Improving a Minibinder Against a MarR Family Regulator, One Edit at a Time

The target was a MarR family winged helix-turn-helix transcriptional regulator from Corynebacterium, and the binder was a minibinder of 70 residues.

Target sequence: MCNNPLVNTAENTTENAAATSAQPDDSPWLSSQQQQIWRLWLVVQASSNIALGRQLAADSDLSLADYEILVHLSEAPDQRWRIAALADEIQWDRSRMSHQINRMMKRGLISKEACTEDGRGYFAVLQPQGLEVLRAAAPGHAAKVKELFFARLAEREQEQLLGLLEKLASPYTTTD

Starting binder, the first reference: SEEENKKFNVETQKKLIKLVKEYKEDGKEYEADDSAFQAKELKAQLVAQMIQPAKDNPDMAALLKELESL

Computed backbone of the complex, before any changes:
């Protein structure tokens, strides 16, 4: 993740009349409205992560990271992922993923198995206890997601948000 | 207005700094290494974003100083 663009510094400059409406904005800085959008984006992201993590800790003795890894494993063929590929999928560095995997192994939620096909790396493998814990946690977690995000939005607003997110996500979701 | 936008950005920045504090507290309370990582990442993002506004706005300068102490 690179740093966000710098804030708008052109506000003190008297606007040249010829340039205001018909020309592209060449400024390297965010406008005041873009700053508002970006900061609200960060507020929603951090606030929701905190609330979801607290819900999982209180209701299921899981962190948000535990839950997300269990979901990825449960949805994968054979309920396993190459650990390096999982780190790439979730956009974590290897040190963070390795630490998380070890914690979850100690709790019996997953196991670590050597990749026998090419002799390189390891799989994280969902264990029966991990699946059981995930299934018990999923309804309450889904309810919290609905409360935090979707209960605040009418159906039409959800459609608009989906369209906006598809535009923003397209560079990252388009493969080869 | 420009003054309303500045006030909005200061108030939202205050909320973001509070969220850094909440991540730090949750990282201690729940043994949630993820929360500790999120605190560091959010703080780093905010520090970078605040350098320029802090030169032009005393409220942002005070908030940057508070953030750096976390």
């Amino acid at each position: 993740m690179c740093n966000n663009p710098l804030v708008n510094t052109a506000e003190n400059t008297t606007e040249n009349a010829a340039a205001t409406s018909a020309q592209p904005d060449d400024s390297p800085w965010l406008s005041s409205q873009q700053q508002q959008i970006w900061r609200l984006w960060l507020v929603v992201q951090a606030s929701s992560n905190i609330a979801l993590g607290r819900q999982l800790a209180a209701d299921s003795d899981l962190s948000l990271a535990d839950y997300e890894i269990l979901v990825h494993l449960s949805e994968a063929p054979d309920q396993r992922w190459r650990i390096a590929a999982l780190a790439d999928e979730i956009q974590w560095d290897r040190s963070r993923m390795s630490h998380q995997i070890n914690r979850m192994m100690k709790r019996g939620l997953i196991s670590k198995e050597a990749c026998t096909e090419d002799g390189r790396g390891y799989f994280a493998v969902l264990q029966p206890q991990g699946l059981e814990v995930l299934r018990a946690a999923a309804p309450g977690h889904a309810a919290k997601v609905k409360e935090l995000f979707f209960a605040r939005l009418a159906e039409r607003e959800q459609e608009q948000l989906l369209g906006l997110l598809e535009k923003l996500a397209s560079p990252y979701t388009t493969t080869d | 207005s420009e003054e309303e936008n500045k006030k909005f950005n200061v108030e939202t920045q205050k909320k973001l700094i509070k969220l850094v504090k909440e991540y730090k507290e949750d990282g201690k309370e729940y043994e949630a290494d993820d929360s500790a990582f999120q605190a560091k990442e959010l703080k780093a993002q905010l520090v970078a974003q605040m350098i320029q506004p802090a030169k032009d706005n005393p409220d942002m300068a005070a908030l940057l100083k508070e953030l750096e102490s976390l």

Every structure and every effect described here was computed by a structure prediction model, not measured, and may not reflect real binding.

Trial 1 was the edit D34->N, in the binder's second helix. It was predicted to bind far worse than the reference, which stayed unchanged. In the reference, D34 lay against the target's A65. N34 kept that contact and even gained a hydrogen bond to the target's R96, so the contacts alone do not explain the drop. A likely reason is charge: aspartate is negative and can attract the positive R96, while asparagine is neutral.

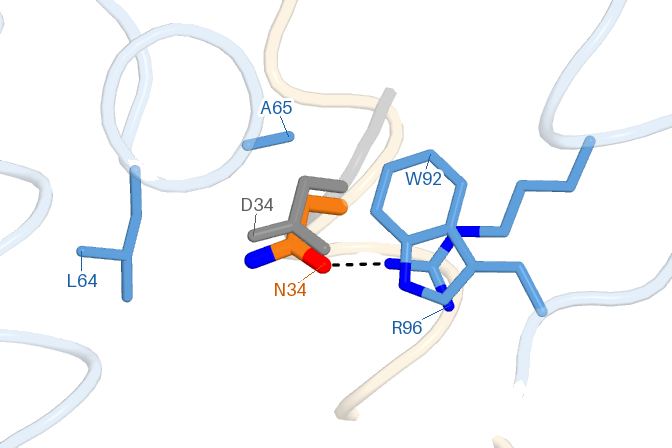
Binder edit D34->N near the target's A65 and R96, with the old side chain in gray, the new one in orange and the target's residues in blue. Each close-up shows one of several predicted models, with close polar atoms joined by dashes; the text goes by what most predictions agree on, which may be fewer bonds.

Trial 2 was L19->I, in the binder's first helix. The edit was predicted to be deleterious, and the reference was kept. L19 had rested against the target's V43, A46, S47 and I50. I19 held on to the last three but lost V43, and the neighboring K15 of the binder lost its contact with V43 as well. Isoleucine is as greasy as leucine but shaped differently, so the loss probably reflects poorer fit rather than poorer chemistry.

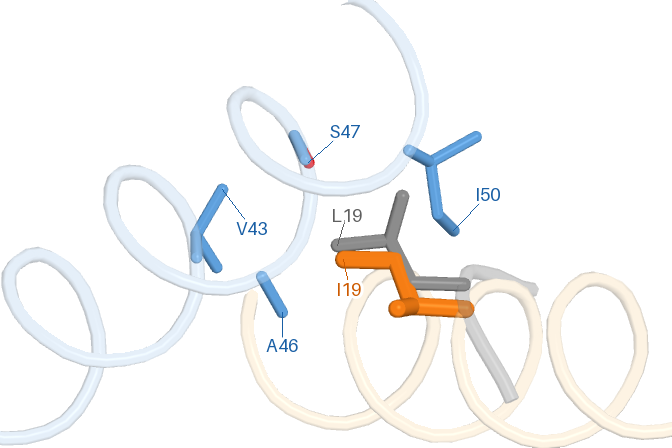
Binder edit L19->I beside the target's V43, A46, S47 and I50.

Trial 3 was K6->H, also in the first helix. It was predicted to be neutral, and the reference did not change. K6 had only grazed the target's E11, and H6 made no lasting contact with the target at all. With so little interaction to begin with, there was probably little to lose by swapping the side chain.

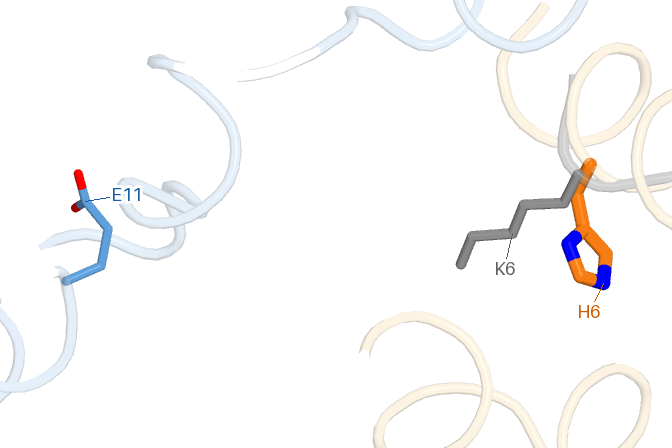
Binder edit K6->H, with the target's E11.

Trial 4 was L16->E, in the first helix. The variant was predicted to bind far more weakly than the reference, which was retained. L16 had sat against the target's R39, L42 and V43. The model could not place the variant on the target with confidence, so E16's own contacts cannot be read. The likely problem is a charged side chain put where the target offers greasy L42 and V43; the nearby positive R39 evidently did not make up for it.

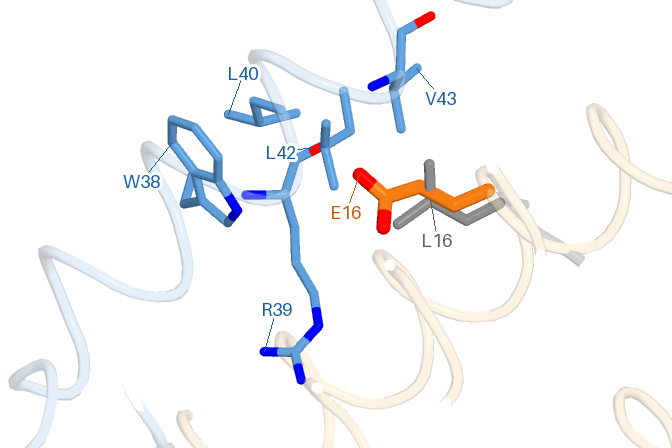
Binder edit L16->E, with the variant laid onto the earlier design's pose, near the target's R39, L42 and V43.

Trial 5 was Q49->L, in the second helix. This edit was predicted to bind better, and L49 became part of the reference. Q49 had done no more than brush the target's W38 and L42, whereas L49 settled against W38 and R39. Elsewhere, the binder's Y30 lost its contact with the target's A57. The gain probably came from giving the large, greasy ring of W38 a greasy partner in place of a polar one.

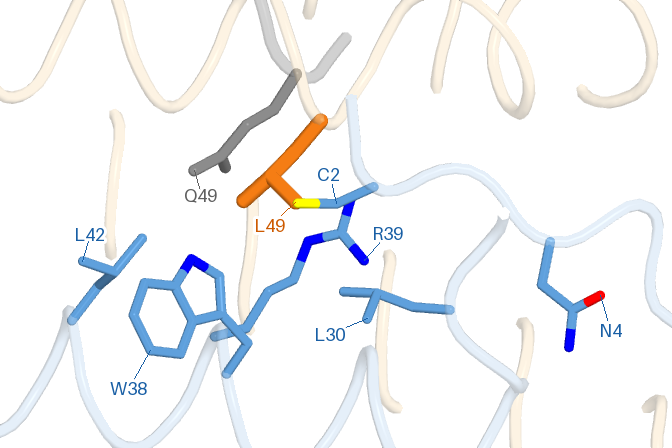
Binder edit Q49->L, with the target's W38, R39 and L42.

Trial 6 was Y23->R, in the first helix. It was predicted to be strongly deleterious, and the reference, now carrying L49, stayed as it was. Y23 had lain against the target's A46, N49 and I50 and made a hydrogen bond to N49. R23 still touched A46 and I50 but had nothing with N49, and the binder's E22 lost its salt bridge with the target's R54. Arginine has no aromatic ring and adds a positive charge, which probably suits this mostly uncharged patch less well.

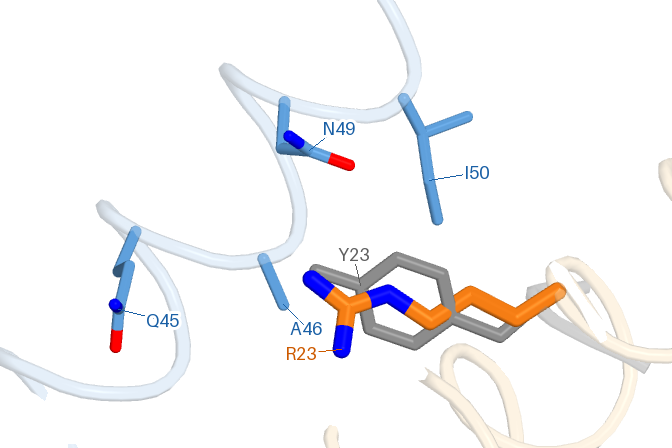
Binder edit Y23->R, with the target's A46, N49 and I50.

Trial 7 was E31->M, in the loop between the binder's two helices. Its predicted binding was about the same as the reference's, so the edit was not carried forward. E31 had barely met the target's R103, while M31 reached the target's D61 and L62. The new contacts brought no predicted benefit, and the model's contacts do not show why.

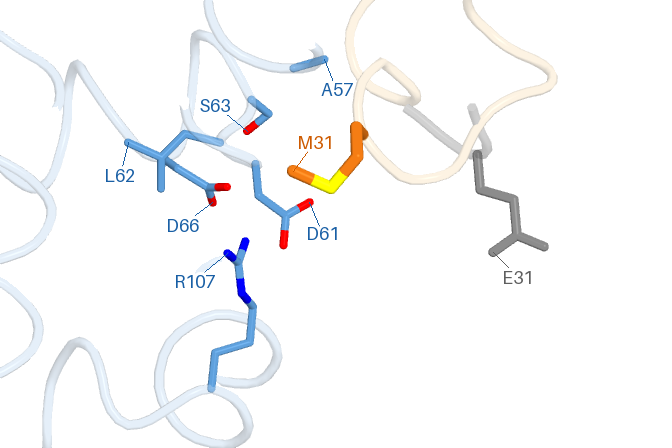
Binder edit E31->M, with the old binder laid onto the new pose, near the target's D61 and L62.

Trial 8 was E2->R, near the start of the first helix. The change was predicted to be neutral, and E2 was kept. Neither E2 in the current reference nor R2 in the variant held a stable contact with the target. Even a full reversal of charge made little predicted difference, presumably because the side chain had no firm partner on either side of the change.

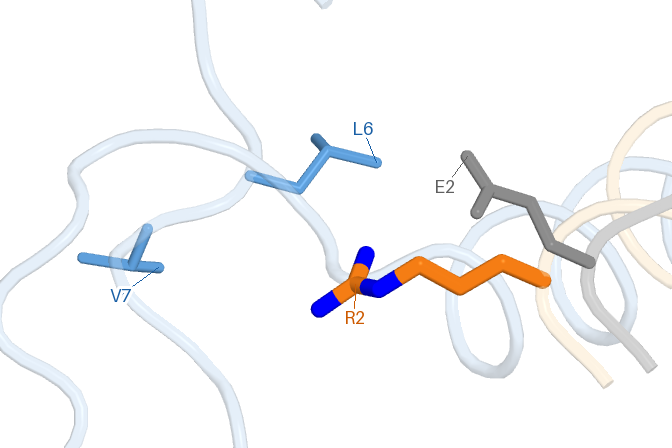
Binder edit E2->R, with the target's L6 and V7.

Trial 9 was D34->V, at the second-helix position already tested with asparagine. The variant was predicted to bind far worse, and the reference stood. Here D34 formed a salt bridge with the target's R96. V34 could not, and lay against the target's W92 instead. The binder's E31 gained a hydrogen bond to the backbone of the target's L64, which did not rescue the design. Asparagine and valine are quite different side chains, but both lack the negative charge, so its loss is the simplest explanation for both results.

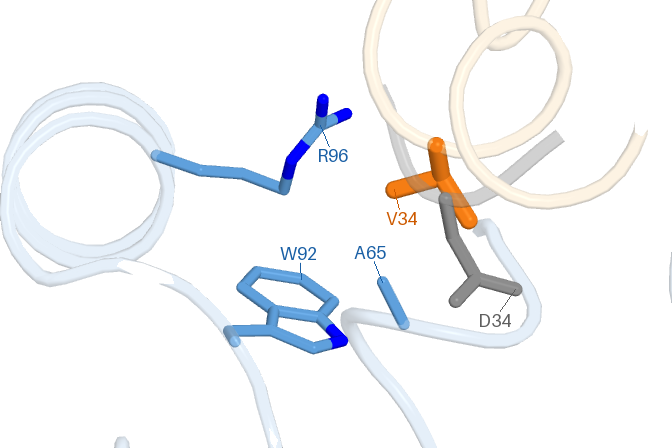
Binder edit D34->V, with the target's W92 and R96.

Trial 10 was L46->W, in the second helix. It was predicted to be strongly deleterious, leaving the reference in place. L46 had just skimmed the target's L42, while W46 pressed against the target's A46. Around it, the binder's N9 gained a hydrogen bond to the target's Q35 and contact with R39, but L16 lost its contact with R39. These mixed changes do not account for so large a drop. Tryptophan is much bulkier than leucine, and crowding is one possible cause.

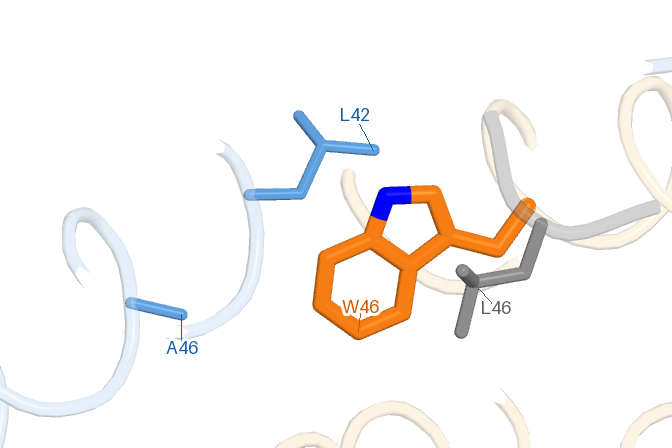
Binder edit L46->W, with the target's L42 and A46.

Trial 11 was F37->Y, in the second helix. It was predicted to bind more tightly than the reference, and Y37 was carried forward alongside L49. Both F37 and Y37 lay against the target's R96, so the listed contacts do not reveal the source of the gain. Tyrosine keeps the aromatic ring and adds a polar hydroxyl group, which may be more at ease beside a charged residue.

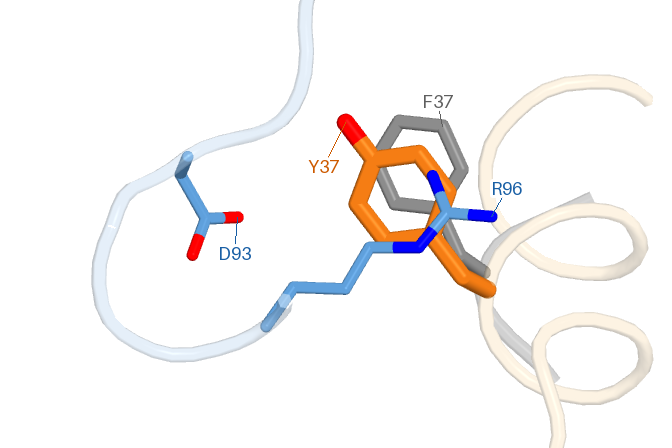
Binder edit F37->Y, with the target's D93 and R96.

Trial 12 was E31->P, back in the loop. The edit was predicted to be neutral, and E31 remained. E31 had no stable partner on the target in this reference, whereas P31 touched the target's A57, L62 and S63. The binder's Y30 also gained hydrogen bonds to the target's D66 and R107 and contact with R103. As with methionine at this position, extra contacts did not translate into better predicted binding, and nothing in the model says why.

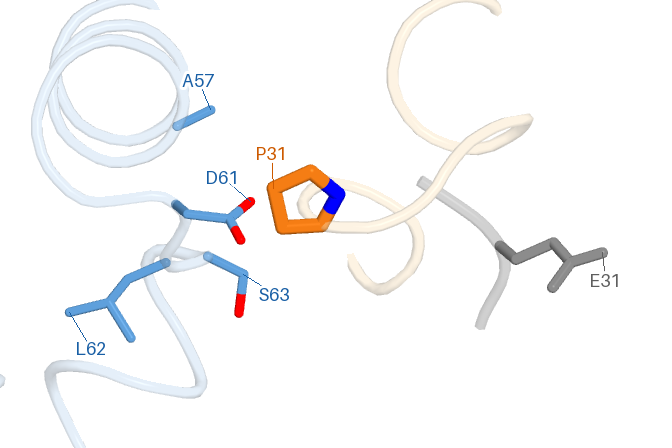
Binder edit E31->P, with the old binder laid onto the new pose, near the target's A57, L62 and S63.

Trial 13 was Q13->D, in the first helix. This was predicted to be beneficial, and D13 joined L49 and Y37 in the reference. Q13 had lain against the target's R39 and made a hydrogen bond to it; D13 kept the contact and formed a salt bridge. The binder's N9 gained contact with R39, and Y23 gained contact with, and a hydrogen bond to, the target's N49. In exchange, E2, N5 and N9 all lost interactions with the target's S32. The likeliest reason for the gain is a negative charge facing the positive R39.

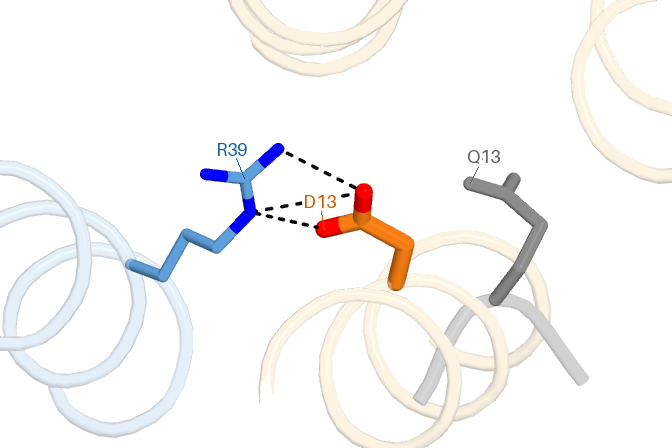
Binder edit Q13->D, with the target's R39.

Trial 14 was D13->L, at that same position. The variant was predicted to bind far more weakly, and D13 was kept. L13 still touched the target's R39, but the salt bridge was gone and the binder shifted on the target. N9 now made a hydrogen bond to R39 through its backbone, and D33 met the target's R103. Against that, Y23 lost its hydrogen bond to N49, and the binder's L42 and Q45 both lost contact with the target's own L42. Losing the charge opposite R39 probably mattered, though the shift makes its share hard to separate.

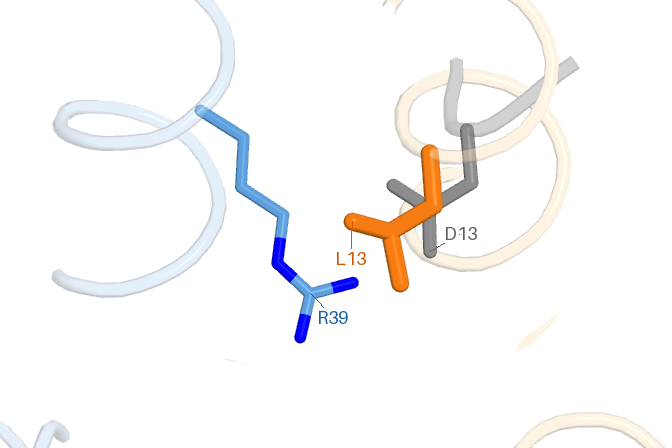
Binder edit D13->L, with the target's R39.

Trial 15 was L49->K, in the second helix. It was predicted to bind worse than the reference, so L49 stayed. L49 had rested against the target's W38 and R39. K49 lost W38 and left its positive charge close to that of R39. N9 gained a hydrogen bond to R39, but the binder's L42 and Q45 lost the target's L42. Repulsion between like charges, together with the loss of a greasy contact, is a reasonable explanation.

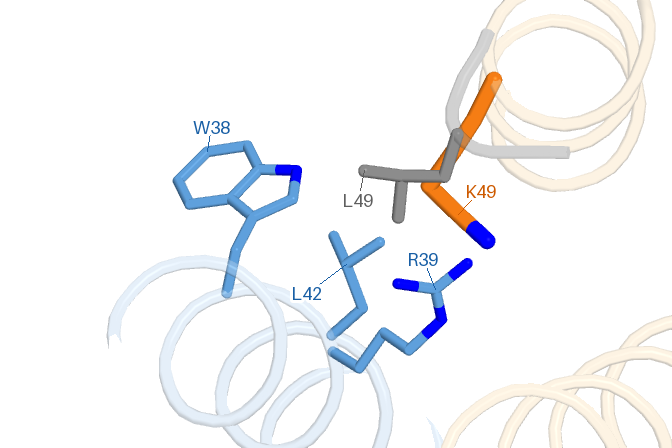
Binder edit L49->K, with the target's W38, R39 and L42.

Trial 16 was L49->V, at the same site. This edit too was predicted to be deleterious, and the reference held. V49 stayed against the target's R39 and made a hydrogen bond to it through its backbone, but no longer reached W38. The binder's L42 again lost the target's L42. Valine is greasy but smaller than leucine, so it was probably too short to cover W38.

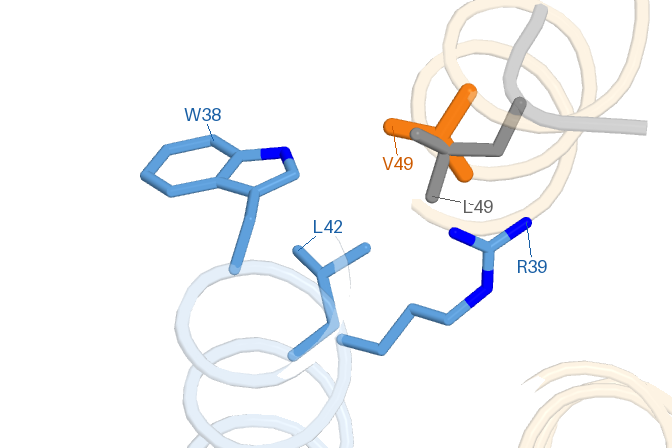
Binder edit L49->V, with the target's W38, R39 and L42.

Trial 17 was Y23->K, in the first helix. It was predicted to bind far worse, and Y23 was retained. K23 kept the target's A46 and I50 but lost both the contact with N49 and the hydrogen bond to it, and E22 again lost its salt bridge with the target's R54. Arginine had shown the same pattern here, which fits the idea that this spot favors an aromatic side chain over a positively charged one.

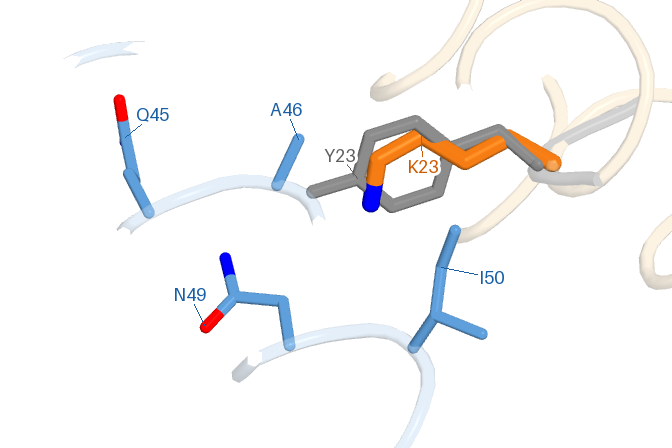
Binder edit Y23->K, with the target's A46, N49 and I50.

The best design overall was therefore the reference carrying Q49->L, F37->Y and Q13->D, predicted to bind far better than the starting binder.

Final binder: SEEENKKFNVETDKKLIKLVKEYKEDGKEYEADDSAYQAKELKAQLVALMIQPAKDNPDMAALLKELESL

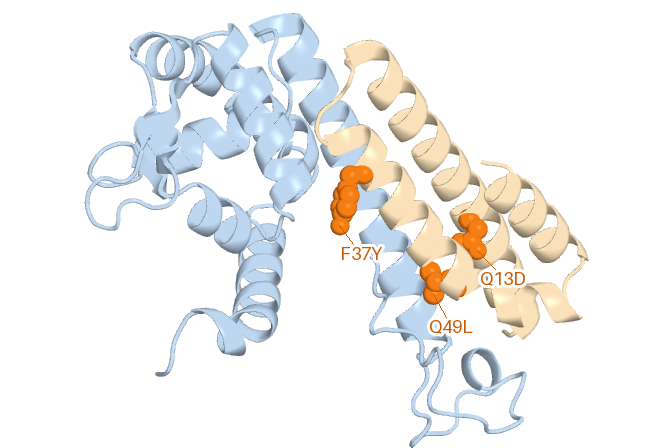
The whole final complex, with the target in pale blue, the binder in pale orange and the side chains that differ from the start shown as orange spheres.

What the predictions favor for this target is a binder that matches its arginines with negative charge and its greasy surface with well-fitted greasy side chains. Position 13 favored aspartate against the target's R39, over both glutamine and leucine. Position 34 favored aspartate near R96, since neither asparagine nor valine could replace it. E22 and D26 formed salt bridges with R54 in the final model and look worth keeping, although neither was edited.

Along the first helix, leucine was favored at 16, facing L42 and V43, and at 19, facing A46, S47 and I50. Glutamate at 16 and even the close relative isoleucine at 19 were predicted to be deleterious. Position 23 favored tyrosine, which combined contact with A46 and I50 with a hydrogen bond to N49. In the second helix, position 49 favored leucine, long enough to cover W38 and free of charge beside R39. Position 37 favored tyrosine over phenylalanine against R96, for reasons the contacts leave open, and position 46 favored leucine over the bulkier tryptophan.

The predictions advise against positive charge at 23 and 49, against removing the negative charge at 13 or 34, and against counting contacts as gains in themselves: both edits at 31 added some without any predicted benefit. Positions 2, 6 and 31 tolerated the changes tried there, so they seem to carry little of the predicted binding.